The binder, a nanobody, covers a patch of helices and loops on a bacterial DNA-binding protein. The surface mixes charged side chains, many of them acidic, with aromatic and small hydrophobic ones. All structures and binding changes described here are computed predictions, not measurements.

Target sequence: MVDVGKQIDYWRTGGDEDFAAAESLLEKDHLRHSLFFMHLAIEKMLKAHVTRQTRDVPPRIHNLIRLAEIAKLKLDEERKEFLREFGAYQLEGRYPDFVQVPVESGLARDEMSRAGEMLIWLKKQL

Starting nanobody: QVQLQESGGGLVQPGGSLRLSCAASGSSVRSSVVGWYRQAPGKQREPVAISYAPGRTSYAEPVKGRFTISRDNAQNKVYLQMNSLKPEDTAVYYCWLFDLDAERQSWGQGTQVTVSS

Folding the sequences together gives this model.
């Protein structure tokens, strides 16, 4: 038996905590890890939507578009493109064999702004 | 099923330019992270340039300002423009793709770049 309300709160709160971690990492110039936590925050917020829609535990996947589809979110093309692009940042922390080049601070700061706006929107849709 | 085919390598003098091309099939460049890696003899393969999305690129320090990664999503191709080439750029260059939908990486077979006078 799934307590849907508690599960939604679990994912939503986890998303907020990961976004706060991304902000702290950005301030300390840990740019790759900041990008990963931005991705993880969005993933968890989408899993909150999946839980609301399906009334069950979300699948163990990291594909943001697929999670949005399972959640039956209505996304315009701009938001779909955002989720597609942000899926790239899962690489920064999920694949230890991924050999990385340095990330520029300007890129990470631009992405923080975009992720923050998307998270605000996702929370309003809950 | 995913195939990455590089072309454009060769012998070039120091200071010269080359443009590498990578044709992808079985995966979409548009929904993938793409990049170029290189491996010099006796050394580990190292990243050169990564494109997370259009306009979202990162470069290894030795190539910043000299190399430019780009993509053509309509033709499903990835490019590496290499300018001001140096002997230390001599390596086999590999196209790399991570399919975000399949969550799988793929490598090309490589193209040799030799920078020598």
């Amino acid at each position: 038996m799934v307590d849907v309300g508690k599960q939604i709160d679990y994912w939503r709160t986890g998303g907020d905590e990961d976004f706060a971690a991304a902000e702290s990492l950005l301030e300390k110039d840990h740019l790759r890890h900041s990008l990963f936590f931005m991705h993880l925050a969005i993933e968890k917020m989408l899993k909150a939507h999946v839980t609301r829609q399906t009334r069950d535990v979300p699948p163990r996947i990291h594909n943001l578009i697929r999670l949005a589809e399972i959640a039956k979110l209505k996304l315009d093309e701009e938001r779909k493109e955002f989720l597609r692009e942000f899926g790239a940042y899962q690489l920064e922390g999920r694949y230890p064999d991924f050999v990385q080049v340095p990330v520029e601070s300007g890129l990470a700061r631009d992405e923080m702004s975009r992720a923050g706006e998307m998270l605000i929107w996702l929370k309003k849709q809950l | 099923q995913v195939q990455l085919q590089e072309s454009g390598g060769g012998l070039v003098q120091p200071g010269g330019s080359l443009r590498l091309s990578c044709a992808a099939s079985g995966s979409s460049v548009r929904s993938s992270v793409v990049g170029w890696y290189r491996q010099a003899p006796g050394k580990q393969r190292e990243p050169v340039a990564i494109s997370y999305a259009p306009g979202r690129t990162s470069y290894a320090e030795p190539v910043k300002g000299r190399f430019t990664i780009s993509r053509d999503n309509a033709q499903n191709k990835v490019y590496l423009q290499m300018n001001s080439l140096k002997p230390e750029d001599t390596a086999v260059y590999y196209c790399w793709l991570f399919d975000l939908d399949a969550e799988r990486q793929s490598w090309g077979q490589g193209t040799q770049v030799t920078v020598s006078s």

Numbering is sequential along each chain, not by an antibody scheme. Every mutation is in the nanobody and is made on the current lead, the best design so far.

## Variant 1: positions 100 and 101

CDR3 takes isoleucine in place of Leu100 and asparagine in place of Asp101. The leucine rests on target Gly87 and Ala88, its backbone hydrogen-bonded to target Asn63, which the aspartate only grazes. According to the prediction, this variant binds much like the starting design, which remains the lead. Isoleucine keeps the packing but loses the hydrogen bond, while asparagine gains one to Asn63, perhaps an even trade.

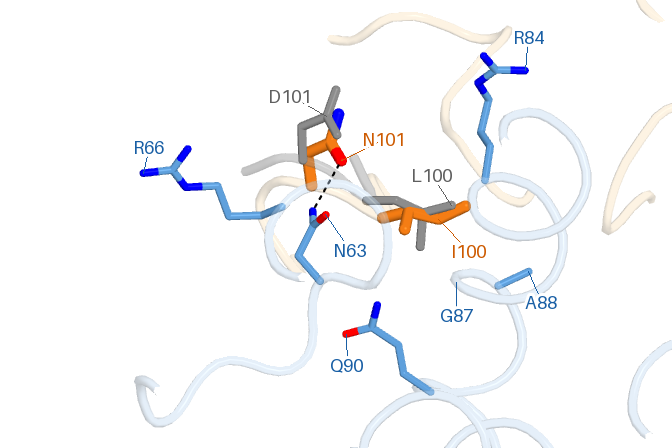
Isoleucine at 100 and asparagine at 101 near target Asn63, Gly87 and Ala88, with old side chains gray, new ones orange and target residues blue. In every panel, a dashed line is a polar contact in that particular model; the text goes by what most predictions agree on, which may be fewer bonds.

## Variant 2: positions 52 and 101

Asparagine in place of Asp101 returns, with phenylalanine in place of Tyr52. This CDR2 tyrosine lies against target Ala88, Tyr89 and Glu92, and hydrogen-bonds to the glutamate. So mutated, the binder is predicted to bind about as strongly. The ring still meets Ala88 and Tyr89, and the asparagine only brushes Asn63, so the tyrosine's hydroxyl seems dispensable.

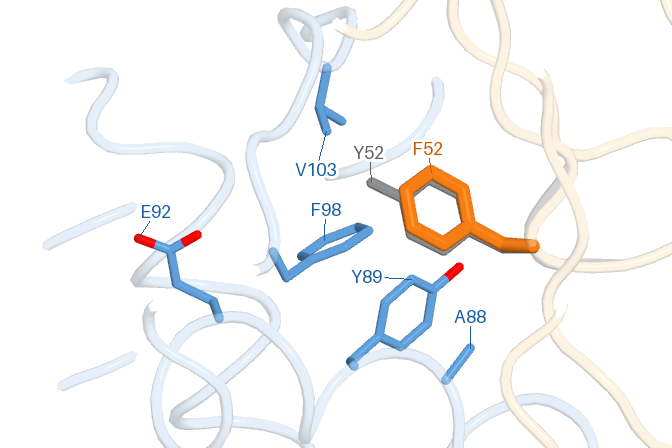
Phenylalanine at 52 with target Ala88, Tyr89 and Glu92.

## Variant 3: positions 28 and 103

This variant has isoleucine in place of Ser28, which makes no lasting contact, and aspartate in place of Glu103, which skims target His62, Asn63, Gln90 and Tyr95. The modelled binder holds on about as tightly as the current lead. Isoleucine finds no partner, and the shorter acid skims only Gln90 and Tyr95. Two hydrogen bonds elsewhere disappear at little apparent cost.

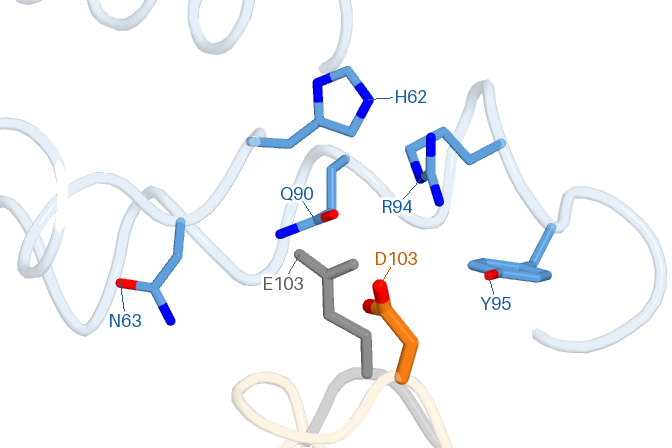
Aspartate at 103 with target His62, Asn63, Gln90 and Tyr95.

## Variant 4: positions 56 and 59

CDR2 receives leucine in place of Arg56 and aspartate in place of Tyr59. The arginine lies on target Leu107 and forms a salt bridge with target Glu111, while the tyrosine grazes target Val101 and Pro102. We'd expect binding to be far weaker than the current lead's. No reliable bound arrangement emerges. Losing a salt bridge and adding an acid near an acidic surface could both hurt.

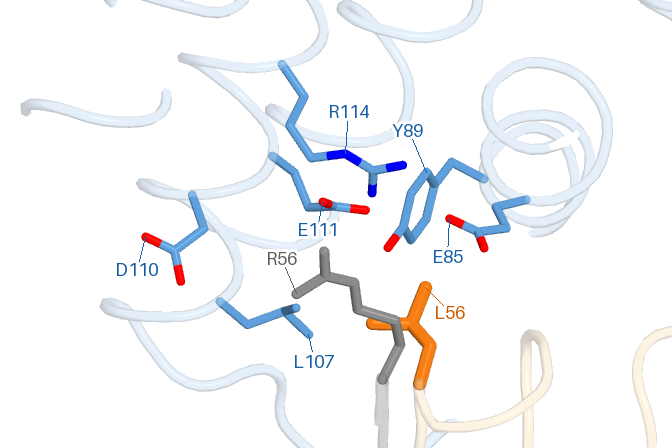
Leucine at 56 with target Glu85, Leu107 and Glu111.

## Variant 5: position 58

The only mutation is alanine in place of Ser58, a CDR2 residue that sits against target Val101. Following this change, the binder is predicted to bind more strongly, and it becomes the current lead. Alanine makes only glancing contact with target Val101 and Pro102, so the contacts do not explain the gain.

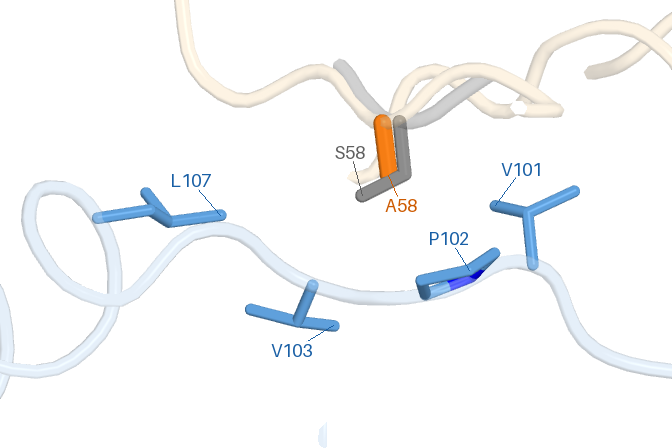
Alanine at 58 with target Val101, Pro102 and Val103.

## Variant 6: positions 52 and 105

Arginine goes in place of Tyr52, the partner of target Ala88, Tyr89 and Glu92, and glutamate in place of Gln105, a CDR3 residue with no stable contact. According to the prediction, this variant binds better and takes over as the lead.

Arg52 retains the packing on Ala88 and Tyr89, forms a salt bridge with Glu92, reaches target Val103 and hydrogen-bonds to the backbone of target Val101. Glu105 hydrogen-bonds to target Tyr95, and the binder's Arg56 gains a salt bridge with target Glu85. Arginine's long, charged side chain can link separate sites, but either mutation could account for the gain.

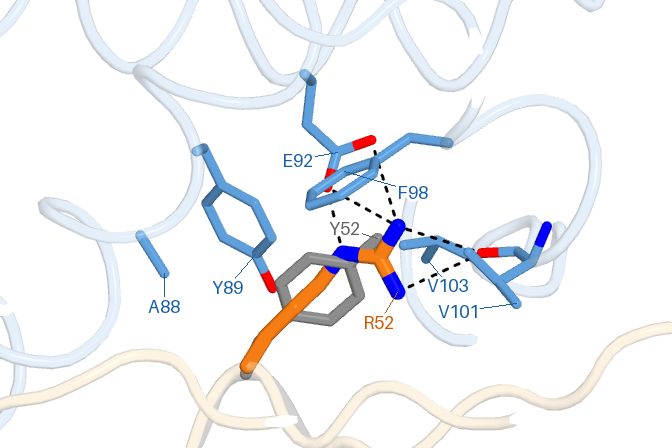
Arginine at 52 with target Ala88, Glu92, Val101 and Val103.

## Variant 7: positions 50 and 52

Here phenylalanine stands in place of Ile50, which lies against target Phe98 and Val101, and lysine in place of Arg52, which links target Glu92 and Val101. With these mutations, the binder is expected to bind much less strongly. Phenylalanine keeps the same partners. Lysine preserves the salt bridge but loses the backbone hydrogen bond, so charge alone may not suffice, though the bulkier ring could also be responsible.

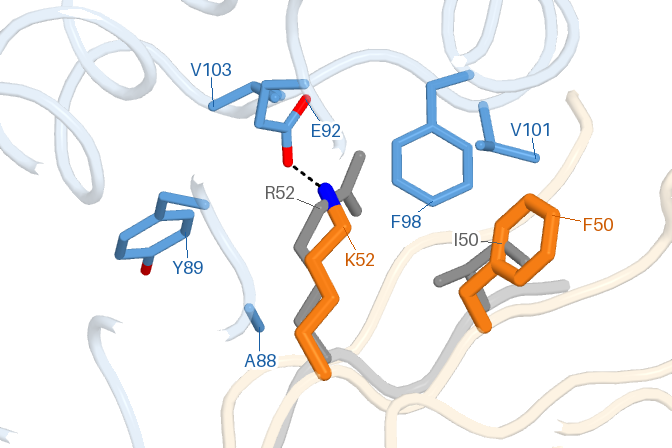
Phenylalanine at 50 and lysine at 52 with target Glu92, Phe98 and Val101.

## Variant 8: positions 52 and 105

Lysine in place of Arg52 is now paired with leucine in place of Glu105, the hydrogen-bond partner of target Tyr95. The modelled binder holds on far more loosely than the current lead. Lysine touches target Ala88 and Tyr89 but makes neither of arginine's polar links, and leucine merely leans on target Tyr95 and Phe98. Hydrophobic contact seems a poor substitute for those bonds.

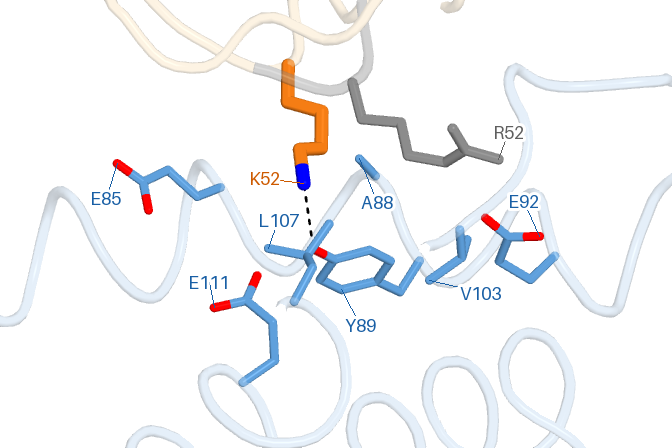
Lysine at 52 with target Ala88, Tyr89 and Glu92.

## Variant 9: positions 52 and 58

This variant carries phenylalanine in place of the bridging Arg52 and leucine in place of Ala58, which rests on target Val101. We'd expect binding to be weaker than the current lead's. The ring meets target Ala88, Tyr89, Glu92 and Phe98, and leucine extends to target Val103. However, arginine's polar links vanish, along with CDR3 hydrogen bonds to target His62 and Asn63, which probably outweighs the added packing.

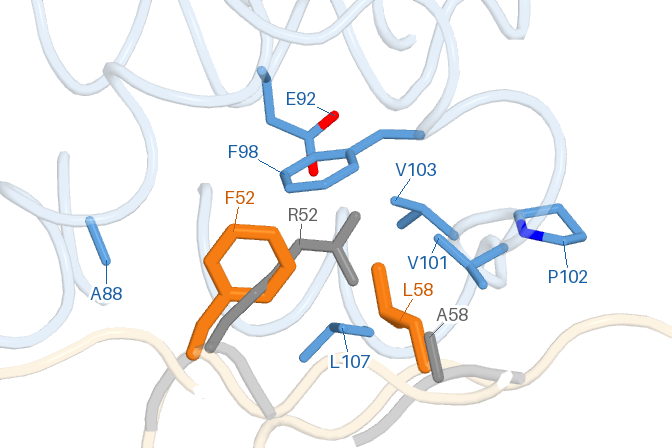
Phenylalanine at 52 and leucine at 58 with target Glu92, Val101 and Val103.

## Variant 10: positions 52 and 56

Two charges are reversed, with glutamate in place of Arg52 and aspartate in place of Arg56. Between them, the arginines pair with target Glu92, Glu85 and Glu111. Following these mutations, predicted binding is much weaker. The complex has no dependable modelled arrangement, plausibly because the new acids repel those glutamates.

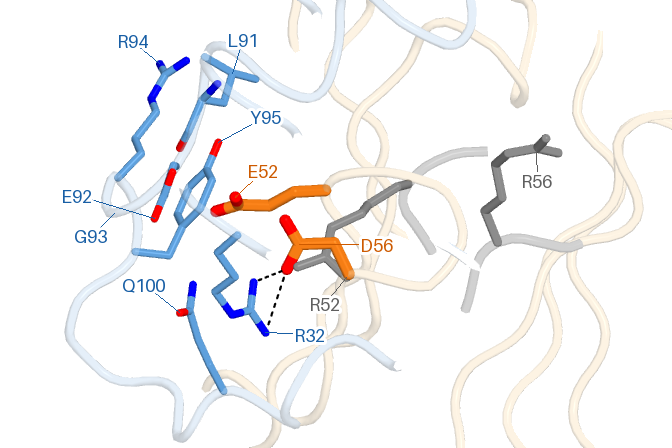
Glutamate at 52 and aspartate at 56, with target Leu91, Glu92 and Arg94.

## Variant 11: position 55

CDR2 takes serine in place of Gly55, which has no regular partner on the target. According to the prediction, this variant binds no differently from the current lead. Serine brushes target Glu85 while the binder's Ala53 loses touch with it, suggesting a small reshuffle at the interface's edge.

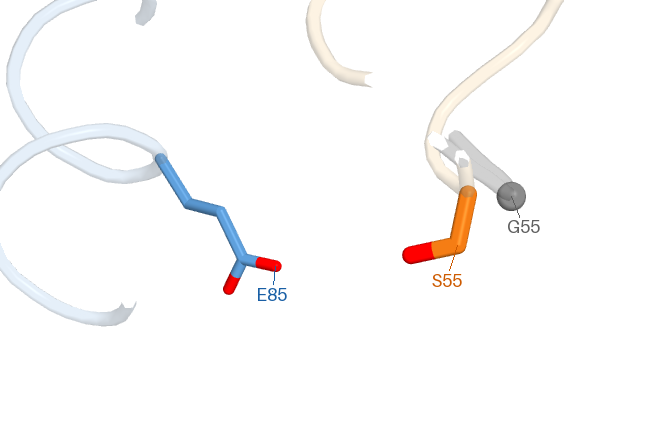
Serine at 55 with target Glu85.

## Variant 12: positions 30 and 53

Tyrosine goes in place of Arg30, a CDR1 residue close to the likewise positive target Arg84, and serine in place of Ala53, which touches target Glu85. So mutated, the binder is predicted to bind more strongly, and both mutations join the lead. Tyrosine lies against Arg84 and hydrogen-bonds to it, while serine keeps the Glu85 contact. Exchanging repulsion for packing is the likeliest explanation, although neither mutation is tested alone.

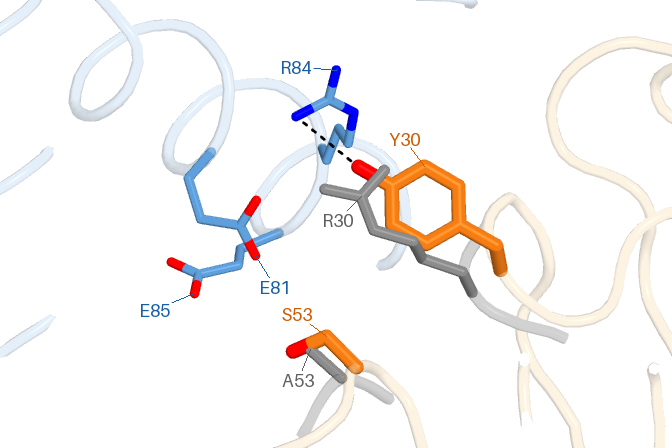
Tyrosine at 30 and serine at 53 with target Arg84 and Glu85.

## Variant 13: position 58

The single mutation is methionine in place of Ala58, the neighbor of target Val101. The modelled binder holds on far more loosely than the current lead. Methionine reaches target Val103 as well as Val101, but the binder's Arg52 loses its backbone hydrogen bond to Val101, and framework residues Tyr37 and Pro47 let go of target Asp97. The long side chain probably crowds this target loop.

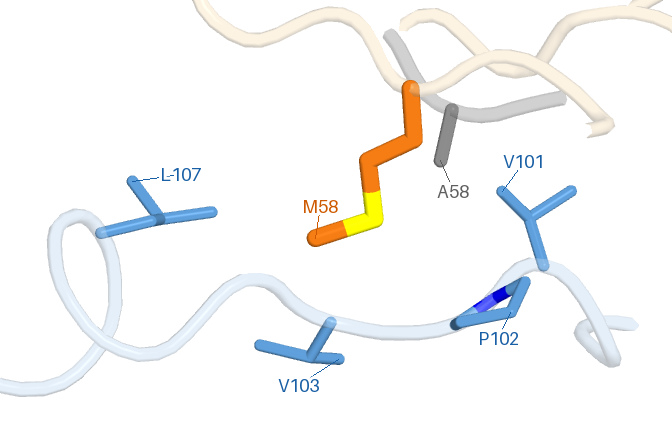
Methionine at 58 with target Val101, Pro102 and Val103.

## Variant 14: positions 30 and 50

This variant has phenylalanine in place of Tyr30, the partner of target Arg84, and valine in place of Ile50, which touches target Phe98 and Val101. We'd expect binding on par with the current lead's. Both replacements keep their packing, and only the hydrogen bond to Arg84 goes. At position 30, an uncharged ring appears to matter more than the hydroxyl.

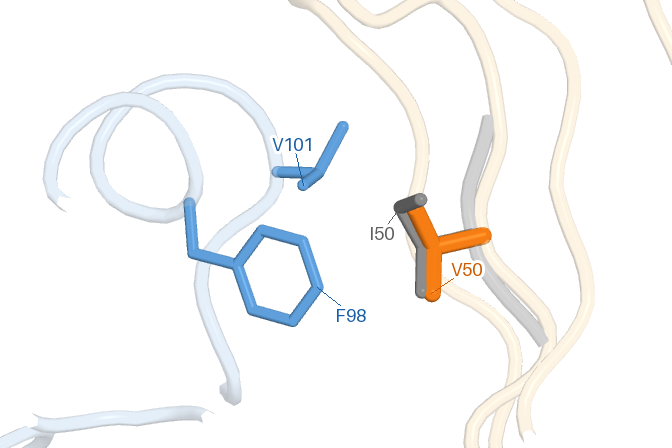
Valine at 50 with target Phe98 and Val101.

## Variant 15: position 58

Next comes asparagine in place of Ala58, beside target Val101. Following this mutation, the binder is predicted to bind about as strongly as before. Asparagine touches target Val101 and Pro102 and hydrogen-bonds to the proline's backbone. It is shorter than methionine and seems to fit, though the new bond may only repay the cost of shedding water.

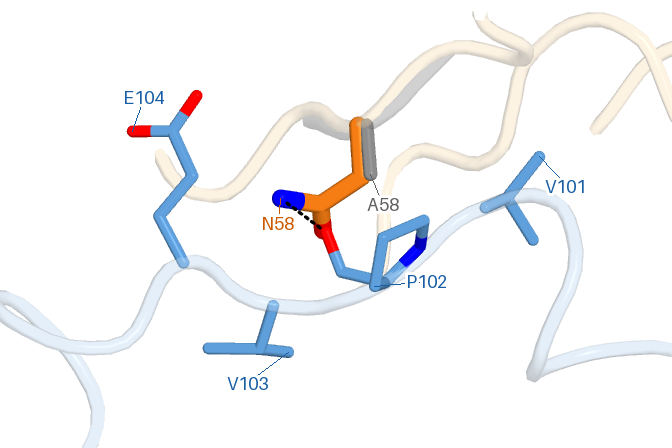
Asparagine at 58 with target Val101 and Pro102.

## Variant 16: position 59

CDR2 receives phenylalanine in place of Tyr59, which skims target Gln100, Val101 and Pro102. According to the prediction, this variant binds much like the current lead. The same light contacts persist, so the hydroxyl appears to contribute little.

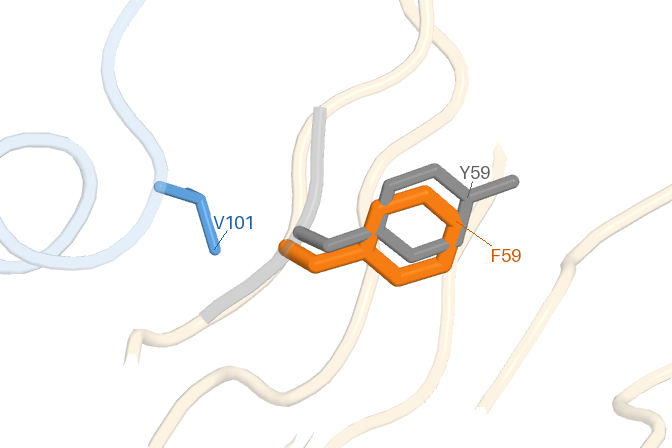
Phenylalanine at 59 with target Val101.

## Variant 17: positions 53 and 105

Asparagine goes in place of Ser53, next to target Glu85, and serine in place of Glu105, which hydrogen-bonds to target Tyr95. With these mutations, the binder is expected to bind much less strongly. Asparagine still meets Glu85, but serine has no lasting contact, and the binder's hold on target Asp97 and Phe98 loosens. Losing the Tyr95 bond is a plausible cause, though the larger residue at 53 may contribute.

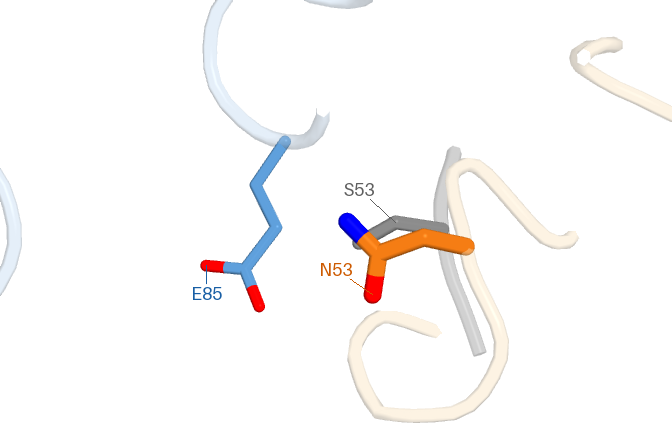
Asparagine at 53 with target Glu85.

## The resulting design

Variant 12 is the best overall, with predicted binding far stronger than the starting nanobody's and a confidently modelled interface. It differs from the start by Tyr30, Arg52, Ser53, Ala58 and Glu105.

Final sequence: QVQLQESGGGLVQPGGSLRLSCAASGSSVYSSVVGWYRQAPGKQREPVAISRSPGRTAYAEPVKGRFTISRDNAQNKVYLQMNSLKPEDTAVYYCWLFDLDAERESWGQGTQVTVSS

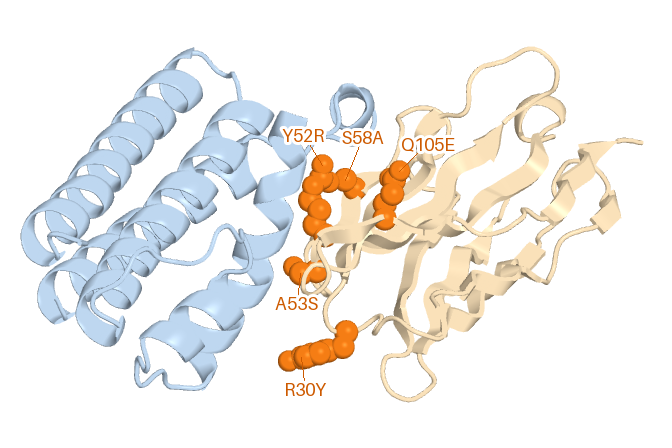
The whole final complex, with the target pale blue, the binder pale orange and the side chains that differ from the start as orange spheres.

## What this target wants

The predictions favor arginines at binder positions 52 and 56, facing target Glu92, Glu85 and Glu111, with Arg52 also reaching the backbone of target Val101. They favor an uncharged aromatic ring at 30 against target Arg84, and glutamate at 105 to hydrogen-bond with target Tyr95. These preferences come from paired mutations, so individual contributions remain uncertain.

Along the target loop around Val101, the predictions favor compact side chains: alanine or asparagine at binder position 58, and isoleucine or valine at 50. The binder's Val33, Trp96, Phe98 and Leu100 supply further packing across target Ala88, Leu91 and Tyr95.

The clearest thing to avoid is methionine at 58. Variants with lysine at 52, acids at 52 and 56, or no glutamate at 105 once Arg52 is present also fare poorly in the predictions. Extra hydrophobic contact does not appear to compensate for disturbing the surrounding salt bridges and hydrogen bonds.